User: How can a nanobody grip a surface that mixes aromatic and aliphatic side chains with acidic groups and exposed backbone? Burying the first kind is favorable, but the polar groups need partners once water is displaced. The target is the outer membrane protein assembly factor BamE from Microcystis, or possibly one domain of it.

Target sequence: MREEILGELKLDLSAQQVIQLLGNPTQKGQVEFWAGDALYHQYWYYPNQGITLSMASETEKGQQNIAFIKLVSPSTLPTKRGITIGSSIEEVSLAYAKEKDQEMSIPDQTFVAGSIYGGLIFTFDQGRVIEIFLGAAAE

Starting nanobody: QLQLVESGGGLVQAGGSMRLSCAASRNISNDPVGWHRQAPGKQRELVAKIRSTSTKYADSVKGRFTISRDNTKNTVYLQMNSLKVEDTAVYYCAAANYYRGTDYWGQGTQVTVSS

The two are predicted to dock like this:
């Protein structure tokens, strides 16, 4: 079993821990109820770091924890196996070969690393990672 | 495409037990998964949910129902004990897909508790 991490960020970090690591977000979205998980979600945006988090809570004003993480440029945060924004398709394939979901991955577009530990999705443009997603992503 | 299939419903006497299964066509071990129910004339309500190792229950079922999962079978279970007539409903499982921003729902399984 493996836990995936993006720099020091991982799923289920509390809002307090996020603020200790990253400071306050530049912008917070609206708090919205999502029926599928019965949680209240709020986006936290860190555009200067290329980070977007969904912070989820059991109640509208309750304690929040990271539900998912999305990285784009200019993020430099590495996955546990060293993949970053700008990594090549070949680097991703080598690092996550054993976890590749063959059915859900699309050549040259997305690499899905699925396991019992989490959903990690790399999106490519012109052979390079432009987005890293960590969170629930069953398709 | 993710498919969720509920099974295990049927007719049971009050006080009895029943186990529902939610079989997923793909690995959902880290996905938030919940059991919901809809009784006739009522809105669909959350019954139990599991995310990672955390579980939560509706007050009306605490102590009687247990949600669990078997990651080797991509299956989430709802063990229902001490069933009451009020538990009669169609039971649905759902998984949230955070990447696509959508929910996946099964077709439901009927649970009927007779007195």
């Amino acid at each position: 079993m493996r836990e995936e991490i993006l720099g020091e960020l991982k799923l289920d970090l509390s809002a307090q821990q996020v603020i200790q690591l990253l400071g306050n977000p530049t912008q917070k979205g609206q708090v919205e109820f999502w029926a599928g998980d019965a949680l209240y979600h709020q986006y936290w945006y860190y555009p200067n770091q290329g980070i977007t988090l969904s912070m989820a809570s059991e109640t509208e004003k309750g304690q929040q924890n990271i539900a998912f993480i999305k990285l784009v440029s200019p993020s430099t945060l590495p996955t546990k196996r060293g993949i970053t924004i700008g990594s090549s398709i070949e680097e991703v394939s080598l690092a996550y070969a054993k976890e590749k979901d063959q059915e859900m991955s699309i050549p040259d577009q997305t690499f899905v690393a699925g396991s019992i530990y989490g959903g990690l999705i790399f999106t490519f443009d012109q052979g390079r990672v432009i987005e890293i997603f960590l969170g629930a992503a069953a398709e | 495409q993710l498919q969720l299939v509920e099974s295990g419903g049927g007719l049971v006497q009050a006080g009895g037990s029943m186990r529902l299964s939610c079989a997923a066509s793909r690995n959902i071990s880290n996905d938030p998964v919940g059991w919901h129910r809809q009784a006739p004339g009522k809105q669909r309500e959350l019954v139990a949910k599991i995310r990672s190792t955390s579980t939560k229950y509706a007050d009306s079922v605490k102590g009687r129902f247990t949600i669990s999962r078997d990651n080797t079978k991509n299956t989430v279970y709802l063990q229902m004990n001490s069933l009451k007539v009020e538990d009669t409903a169609v039971y649905y499982c759902a998984a949230a897909n955070y990447y696509r921003g959508t929910d996946y729902w099964g077709q439901g399984t009927q649970v009927t508790v007779s007195s």

Advisor: We can compare variants, each made from the best design so far. All structures and outcomes here are computed predictions, with no experiment behind them. Numbering runs sequentially along each chain and follows no antibody scheme.

User: What does Y98T do in the first round?

Advisor: Binder Tyr98, in CDR3, lies against target Trp34, Asp37, His41, Ala67, Phe68 and Ala136. It hydrogen-bonds to Asp37 and, backbone to backbone, to Ala136. The replacement is predicted to be strongly deleterious. No reliable binding arrangement emerges, probably because threonine cannot fill the space the ring occupies.

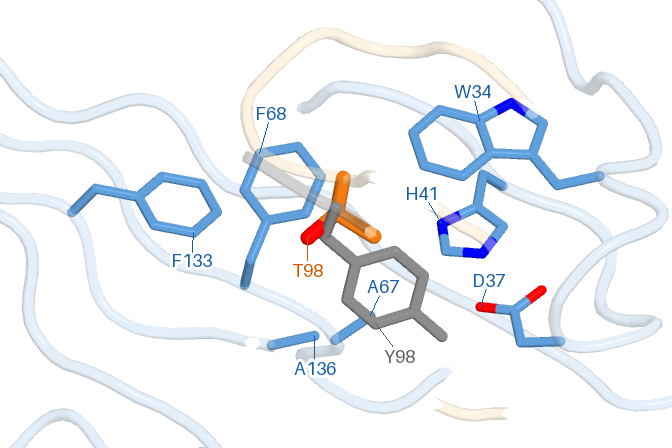
Y98T, with the old side chain in gray, the new one in orange, and target residues including Trp34, Asp37 and Phe68 in blue. Throughout, dashed lines are the polar contacts of just the one model drawn; only those that persist from model to model count as bonds in the text.

User: And Y98V?

Advisor: Valine takes the place of the same ring among the target's aromatic residues, and is predicted to be deleterious. It touches only target Phe133. The nanobody shifts, gaining contacts with target Ala35 and Gly36 but losing the salt bridge from its Arg26 to target Glu103. A small hydrophobic group seems a poor substitute for tyrosine.

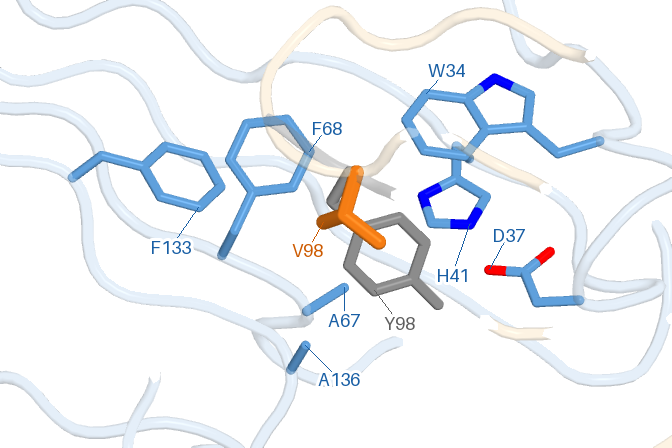
Y98V among target residues including Trp34, Phe68 and Phe133.

User: What about A94L?

Advisor: Binder Ala94, in CDR3, just grazes target Gly36. Leucine here is predicted to be strongly deleterious. The complex has no dependable geometry, which suggests too little room for leucine beside this target loop.

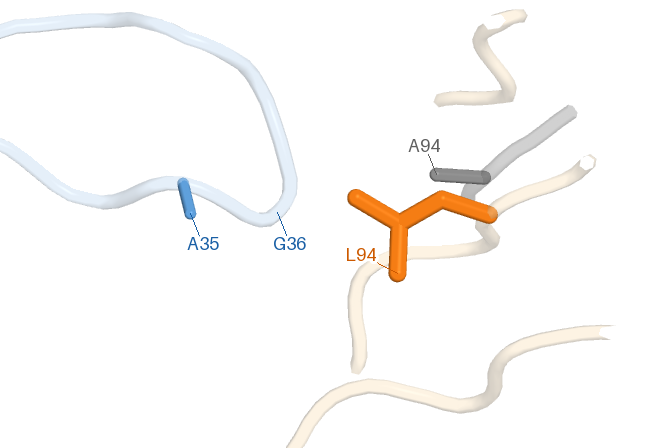
A94L beside target Ala35 and Gly36.

User: How does A96Y fare?

Advisor: Binder Ala96, also in CDR3, rests on target Gly36. The predicted effect is strongly deleterious, and the nanobody cannot be placed with confidence. A methyl group can sit very close to a glycine, whereas a tyrosine ring would likely force the chains apart.

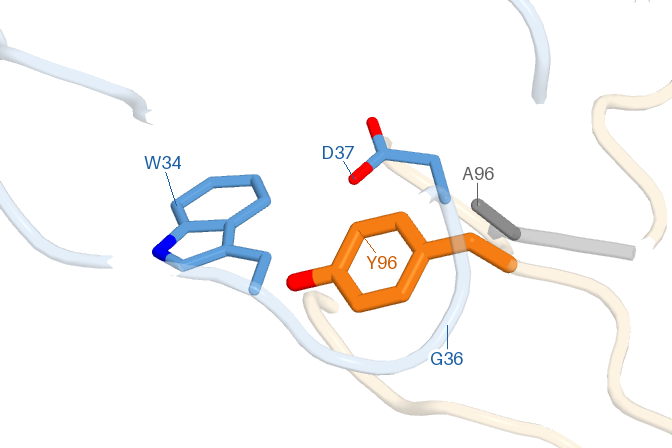
A96Y with target Trp34, Gly36 and Asp37.

User: What happens with Y98I?

Advisor: This removes the ring that meets target Trp34 and Phe68, along with the hydrogen bond to target Asp37. It is predicted to be strongly deleterious, leaving no trustworthy contacts to inspect. Branched aliphatic bulk apparently cannot reproduce a flat ring with a polar tip.

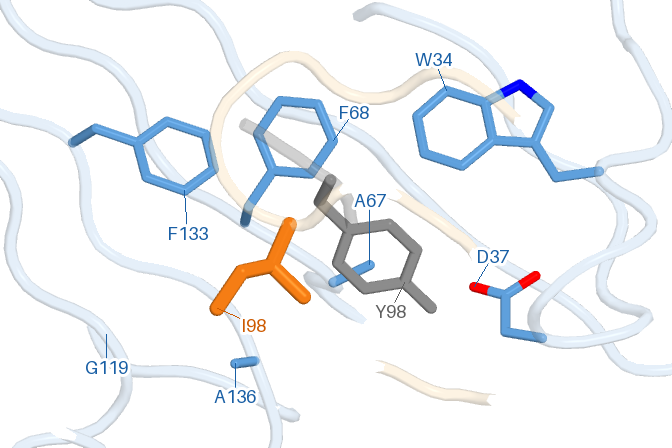
Y98I with target residues including Trp34, Asp37 and Phe68.

User: And Y98S?

Advisor: Serine keeps a hydroxyl where tyrosine reaches target Asp37 and its aromatic neighbors. The replacement is predicted to be deleterious. Ser98 contacts only target Phe68, while binder Gly34 gains a backbone hydrogen bond to target Gly36. The short side chain probably cannot span the site, though the contacts leave unclear why serine and valine cost less than threonine.

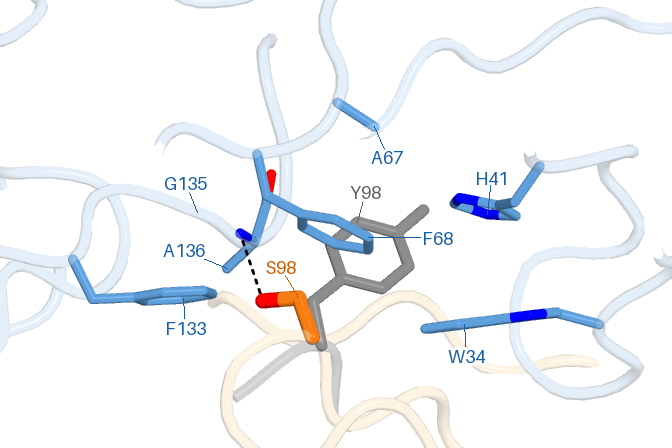
Y98S with target residues including Trp34, His41 and Phe68.

User: What does Y99T do next door?

Advisor: Binder Tyr99 covers target Ile121, Phe133 and Ala137. Threonine is predicted to be deleterious. Of those contacts it keeps only Phe133, and the nanobody moves, gaining backbone bonds to target Gly36 but losing interactions with target Glu103 and Glu58. Reduced coverage of the hydrophobic strand surface is a plausible cause.

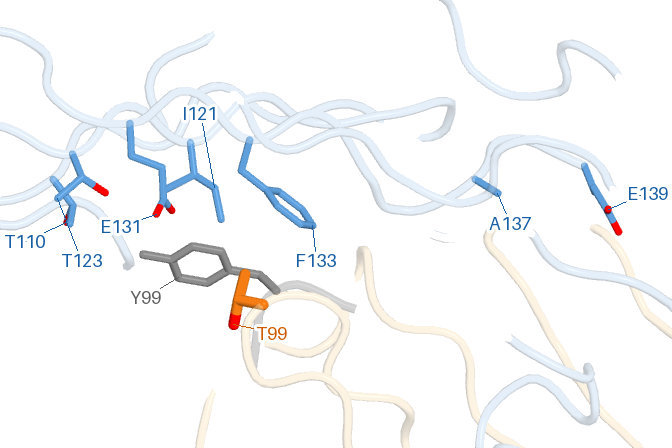
Y99T with target residues including Ile121, Thr123 and Phe133.

User: How about a charge, with Y98K?

Advisor: The tyrosine being replaced touches target Asp37 as well as the nearby rings. Lysine is predicted to be strongly deleterious, and no well-defined complex results. Any attraction to the aspartate presumably fails to repay the lost ring and the cost of partly burying a charge.

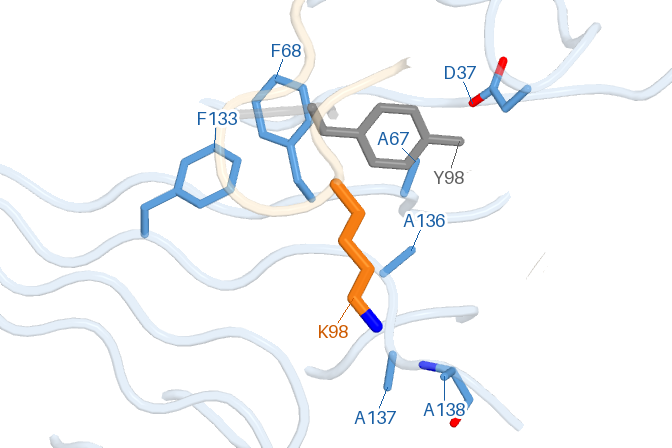
Y98K with target residues including Asp37, Phe68 and Phe133.

User: What comes of A94T?

Advisor: Binder Ala94 has only its glancing contact with target Gly36. This replacement is predicted to be neutral, so the starting design stays the best so far. Thr94 brushes target Ala35 and Gly36, and binder Lys56 loses contact with target Glu58. The position seems to accept a little extra volume, though less than leucine brings.

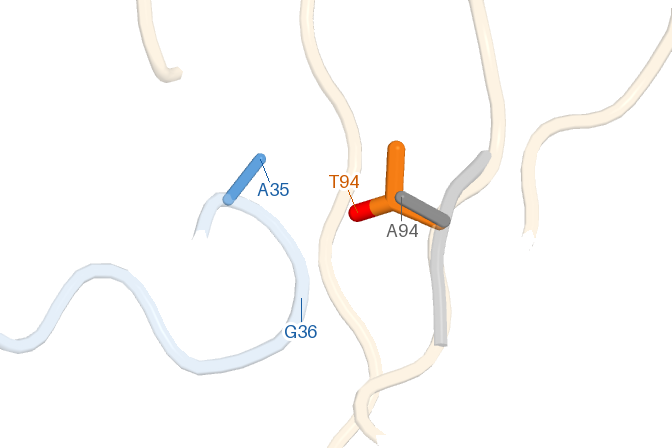
A94T near target Ala35 and Gly36, with the old binder laid onto the new pose.

User: And Y98N?

Advisor: An amide replaces the ring that lies against target Trp34 and Phe68 and bonds to Asp37. The change is predicted to be strongly deleterious, with no credible placement of the nanobody. Hydrogen-bonding capacity without the aromatic surface appears insufficient.

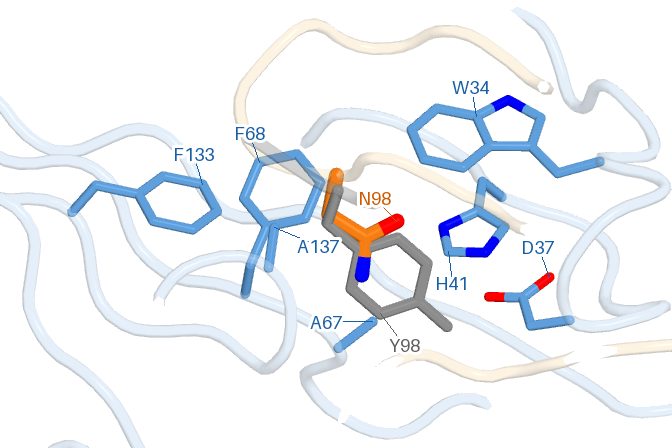
Y98N with target residues including Trp34, Asp37 and His41.

User: What does N30R do in CDR1?

Advisor: Binder Asn30 hydrogen-bonds to the backbone of target Ser115, Ile116 and Tyr117, and touches Tyr117 and Gly118. Arginine is predicted to be beneficial and is carried forward. Arg30 lies against target Ser115 as the nanobody repositions. Binder His36 and Lys49 gain packing with target Ala35 and Ala38, respectively, while salt bridges to target Glu103 and Asp12 disappear. The benefit may come from the new overall fit more than from the arginine's own contact.

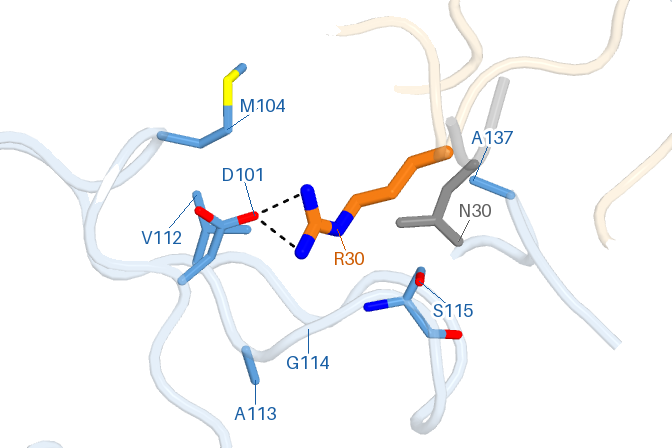
N30R with target residues including Asp101, Met104 and Ser115, the old binder laid onto the new pose.

User: With Arg30 in place, what about D103W?

Advisor: Binder Asp103, in CDR3, now touches target Trp34 and Ala35 and hydrogen-bonds to the backbone of Ala35 and Gly36. Tryptophan is predicted to be strongly deleterious. It contacts all three residues but makes neither hydrogen bond, and binder Lys49 loses its packing against target Ala38. This stretch of backbone seems to need a compact polar partner.

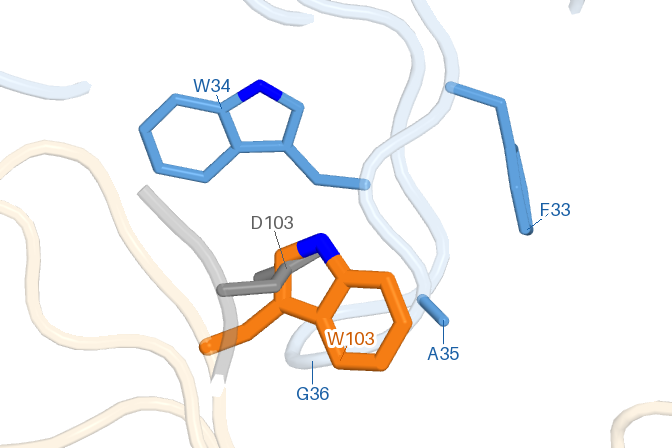
D103W with target Phe33, Trp34, Ala35 and Gly36.

User: How does the round with T102A go?

Advisor: Binder Thr102, in CDR3, makes only marginal contact with target Trp34. Alanine is predicted to be beneficial, making N30R+T102A the best design so far. Ala102 is just as peripheral, so the contacts do not explain the gain. A smaller side chain might suit the loop's conformation.

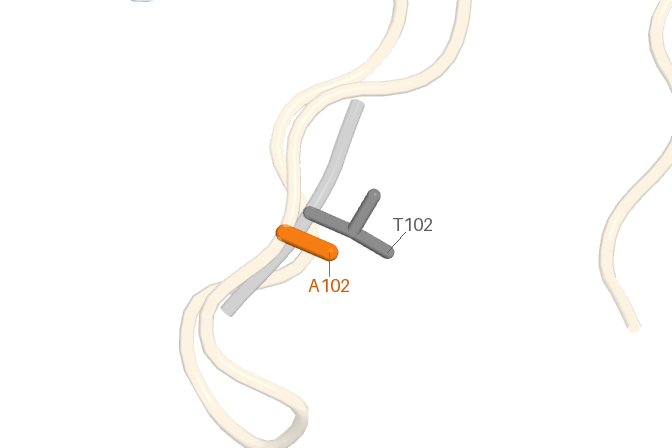
T102A, with no target residue close enough to be drawn.

User: What about K49R?

Advisor: Binder Lys49, in CDR2, hydrogen-bonds to the backbone of target Asp37 and leans on Ala38. The replacement is predicted to be deleterious. Arginine keeps both interactions and adds a salt bridge to target Glu58, but the nanobody shifts. Binder Val33 loses its backbone bond to target Gly36, and binder His36 and Ala94 part from target Phe33 and Ala35, respectively. Those losses likely outweigh the local gains.

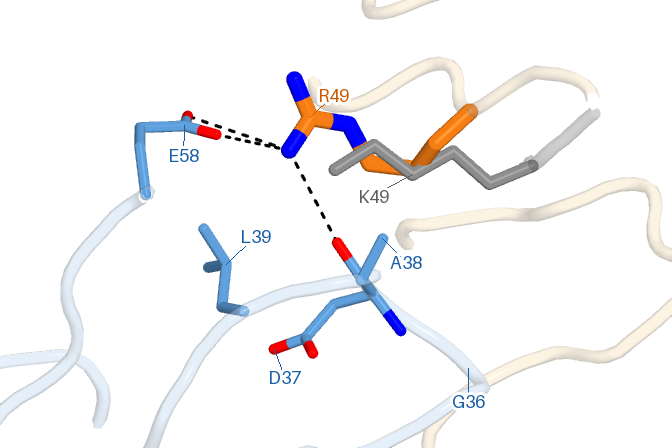
K49R with target residues including Asp37, Ala38 and Glu58.

User: And G34T?

Advisor: Binder Gly34, in CDR1, shares a backbone hydrogen bond with target Gly36. Threonine here is predicted to be deleterious. It still bonds to that backbone and adds contacts with target Asp37 and Ala38. However, the binder moves, its Val33 and Lys49 lose their hydrogen bonds to this loop, and its Arg30 approaches the like-charged target Arg2. Adding a side chain probably disturbs the close backbone pairing.

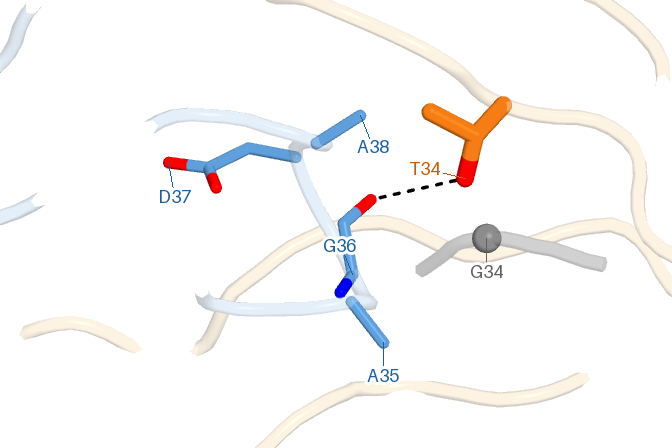
G34T with target Ala35, Gly36, Asp37 and Ala38.

User: What does A102W do?

Advisor: Binder Ala102 only skims target Trp34. The replacement is predicted to be strongly deleterious, and no convincing complex forms. Since alanine also outranks threonine, the position may have little room for bulk.

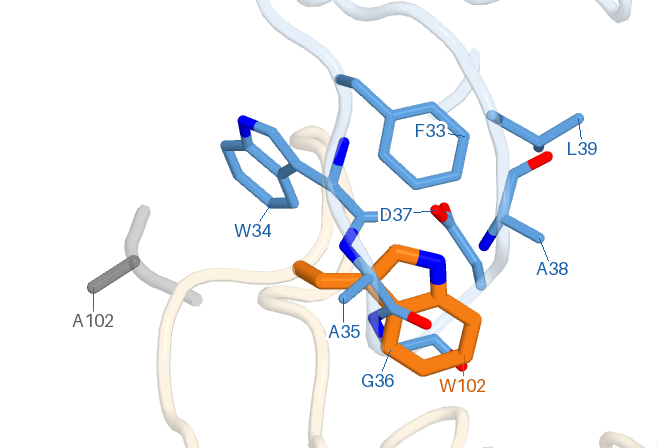
A102W laid onto the earlier design's pose, with target residues Phe33 through Leu39.

User: And N97D?

Advisor: In the best design so far, binder Asn97 of CDR3 scarcely reaches target Trp34. Aspartate is predicted to be strongly beneficial and is kept. Its contact is equally faint, and binder Ser52 loses contact with target Glu139, neither of which accounts for the gain. The carboxylate might help organize the binder's own loops, but that is conjecture.

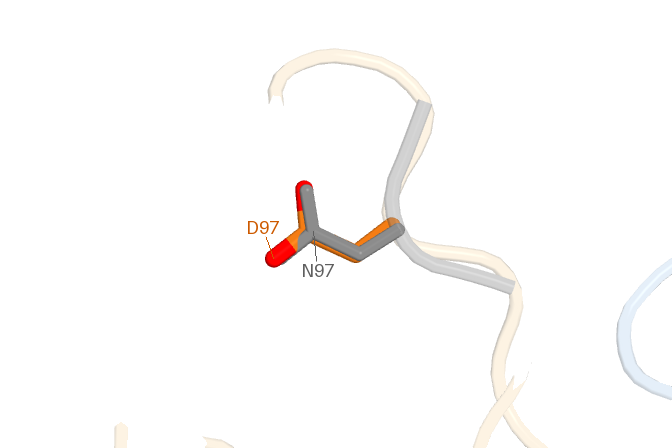
N97D, with no target residue near enough to be shown.

User: Which design ranks highest overall?

Advisor: N30R+N97D+T102A does. The combination is predicted to be strongly beneficial relative to the start, and its interface is modelled with confidence.

Its sequence is: QLQLVESGGGLVQAGGSMRLSCAASRNISRDPVGWHRQAPGKQRELVAKIRSTSTKYADSVKGRFTISRDNTKNTVYLQMNSLKVEDTAVYYCAAADYYRGADYWGQGTQVTVSS

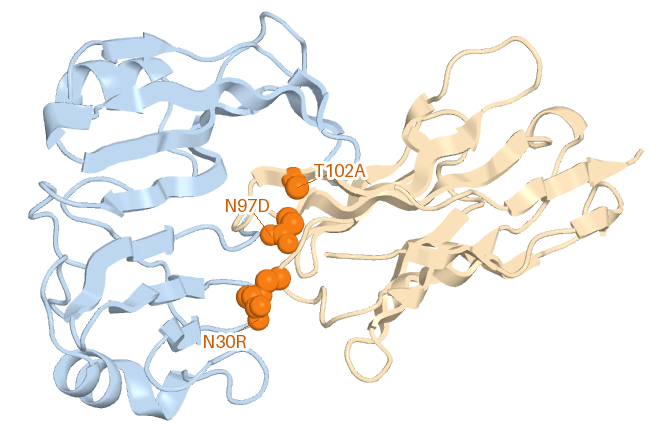
The whole final complex, with the target in pale blue, the binder in pale orange and the side chains that differ from the start as orange spheres.

User: So what does this target want from a binder?

Advisor: The predictions favor two CDR3 tyrosines on the target's hydrophobic strands. In the top design, Tyr98 sits among target Trp34, His41, Ala67, Phe68 and Phe133 and hydrogen-bonds to Asp37. Tyr99 covers target Ile121 and Phe133 and bonds to Thr123. Every replacement tried at these positions ranks lower, though none is aromatic.

They also favor a close fit around target Ala35 to Ala38. Binder Val33 and Gly34 pair with the backbone of that loop, while binder His36, Lys49 and Asp103 supply further hydrogen bonds. Small side chains suit binder positions 94 and 96, with threonine tolerated at 94.

Around this core, the preferred binder has Arg30, which ends up in a salt bridge with target Asp101, plus Asp97 and Ala102, whose advantages direct contacts leave unexplained. The predictions argue against removing either tyrosine ring, adding bulk at binder positions 34, 96, 102 or 103, placing something as large as leucine at 94, and gaining a salt bridge at 49 at the expense of the backbone pairing.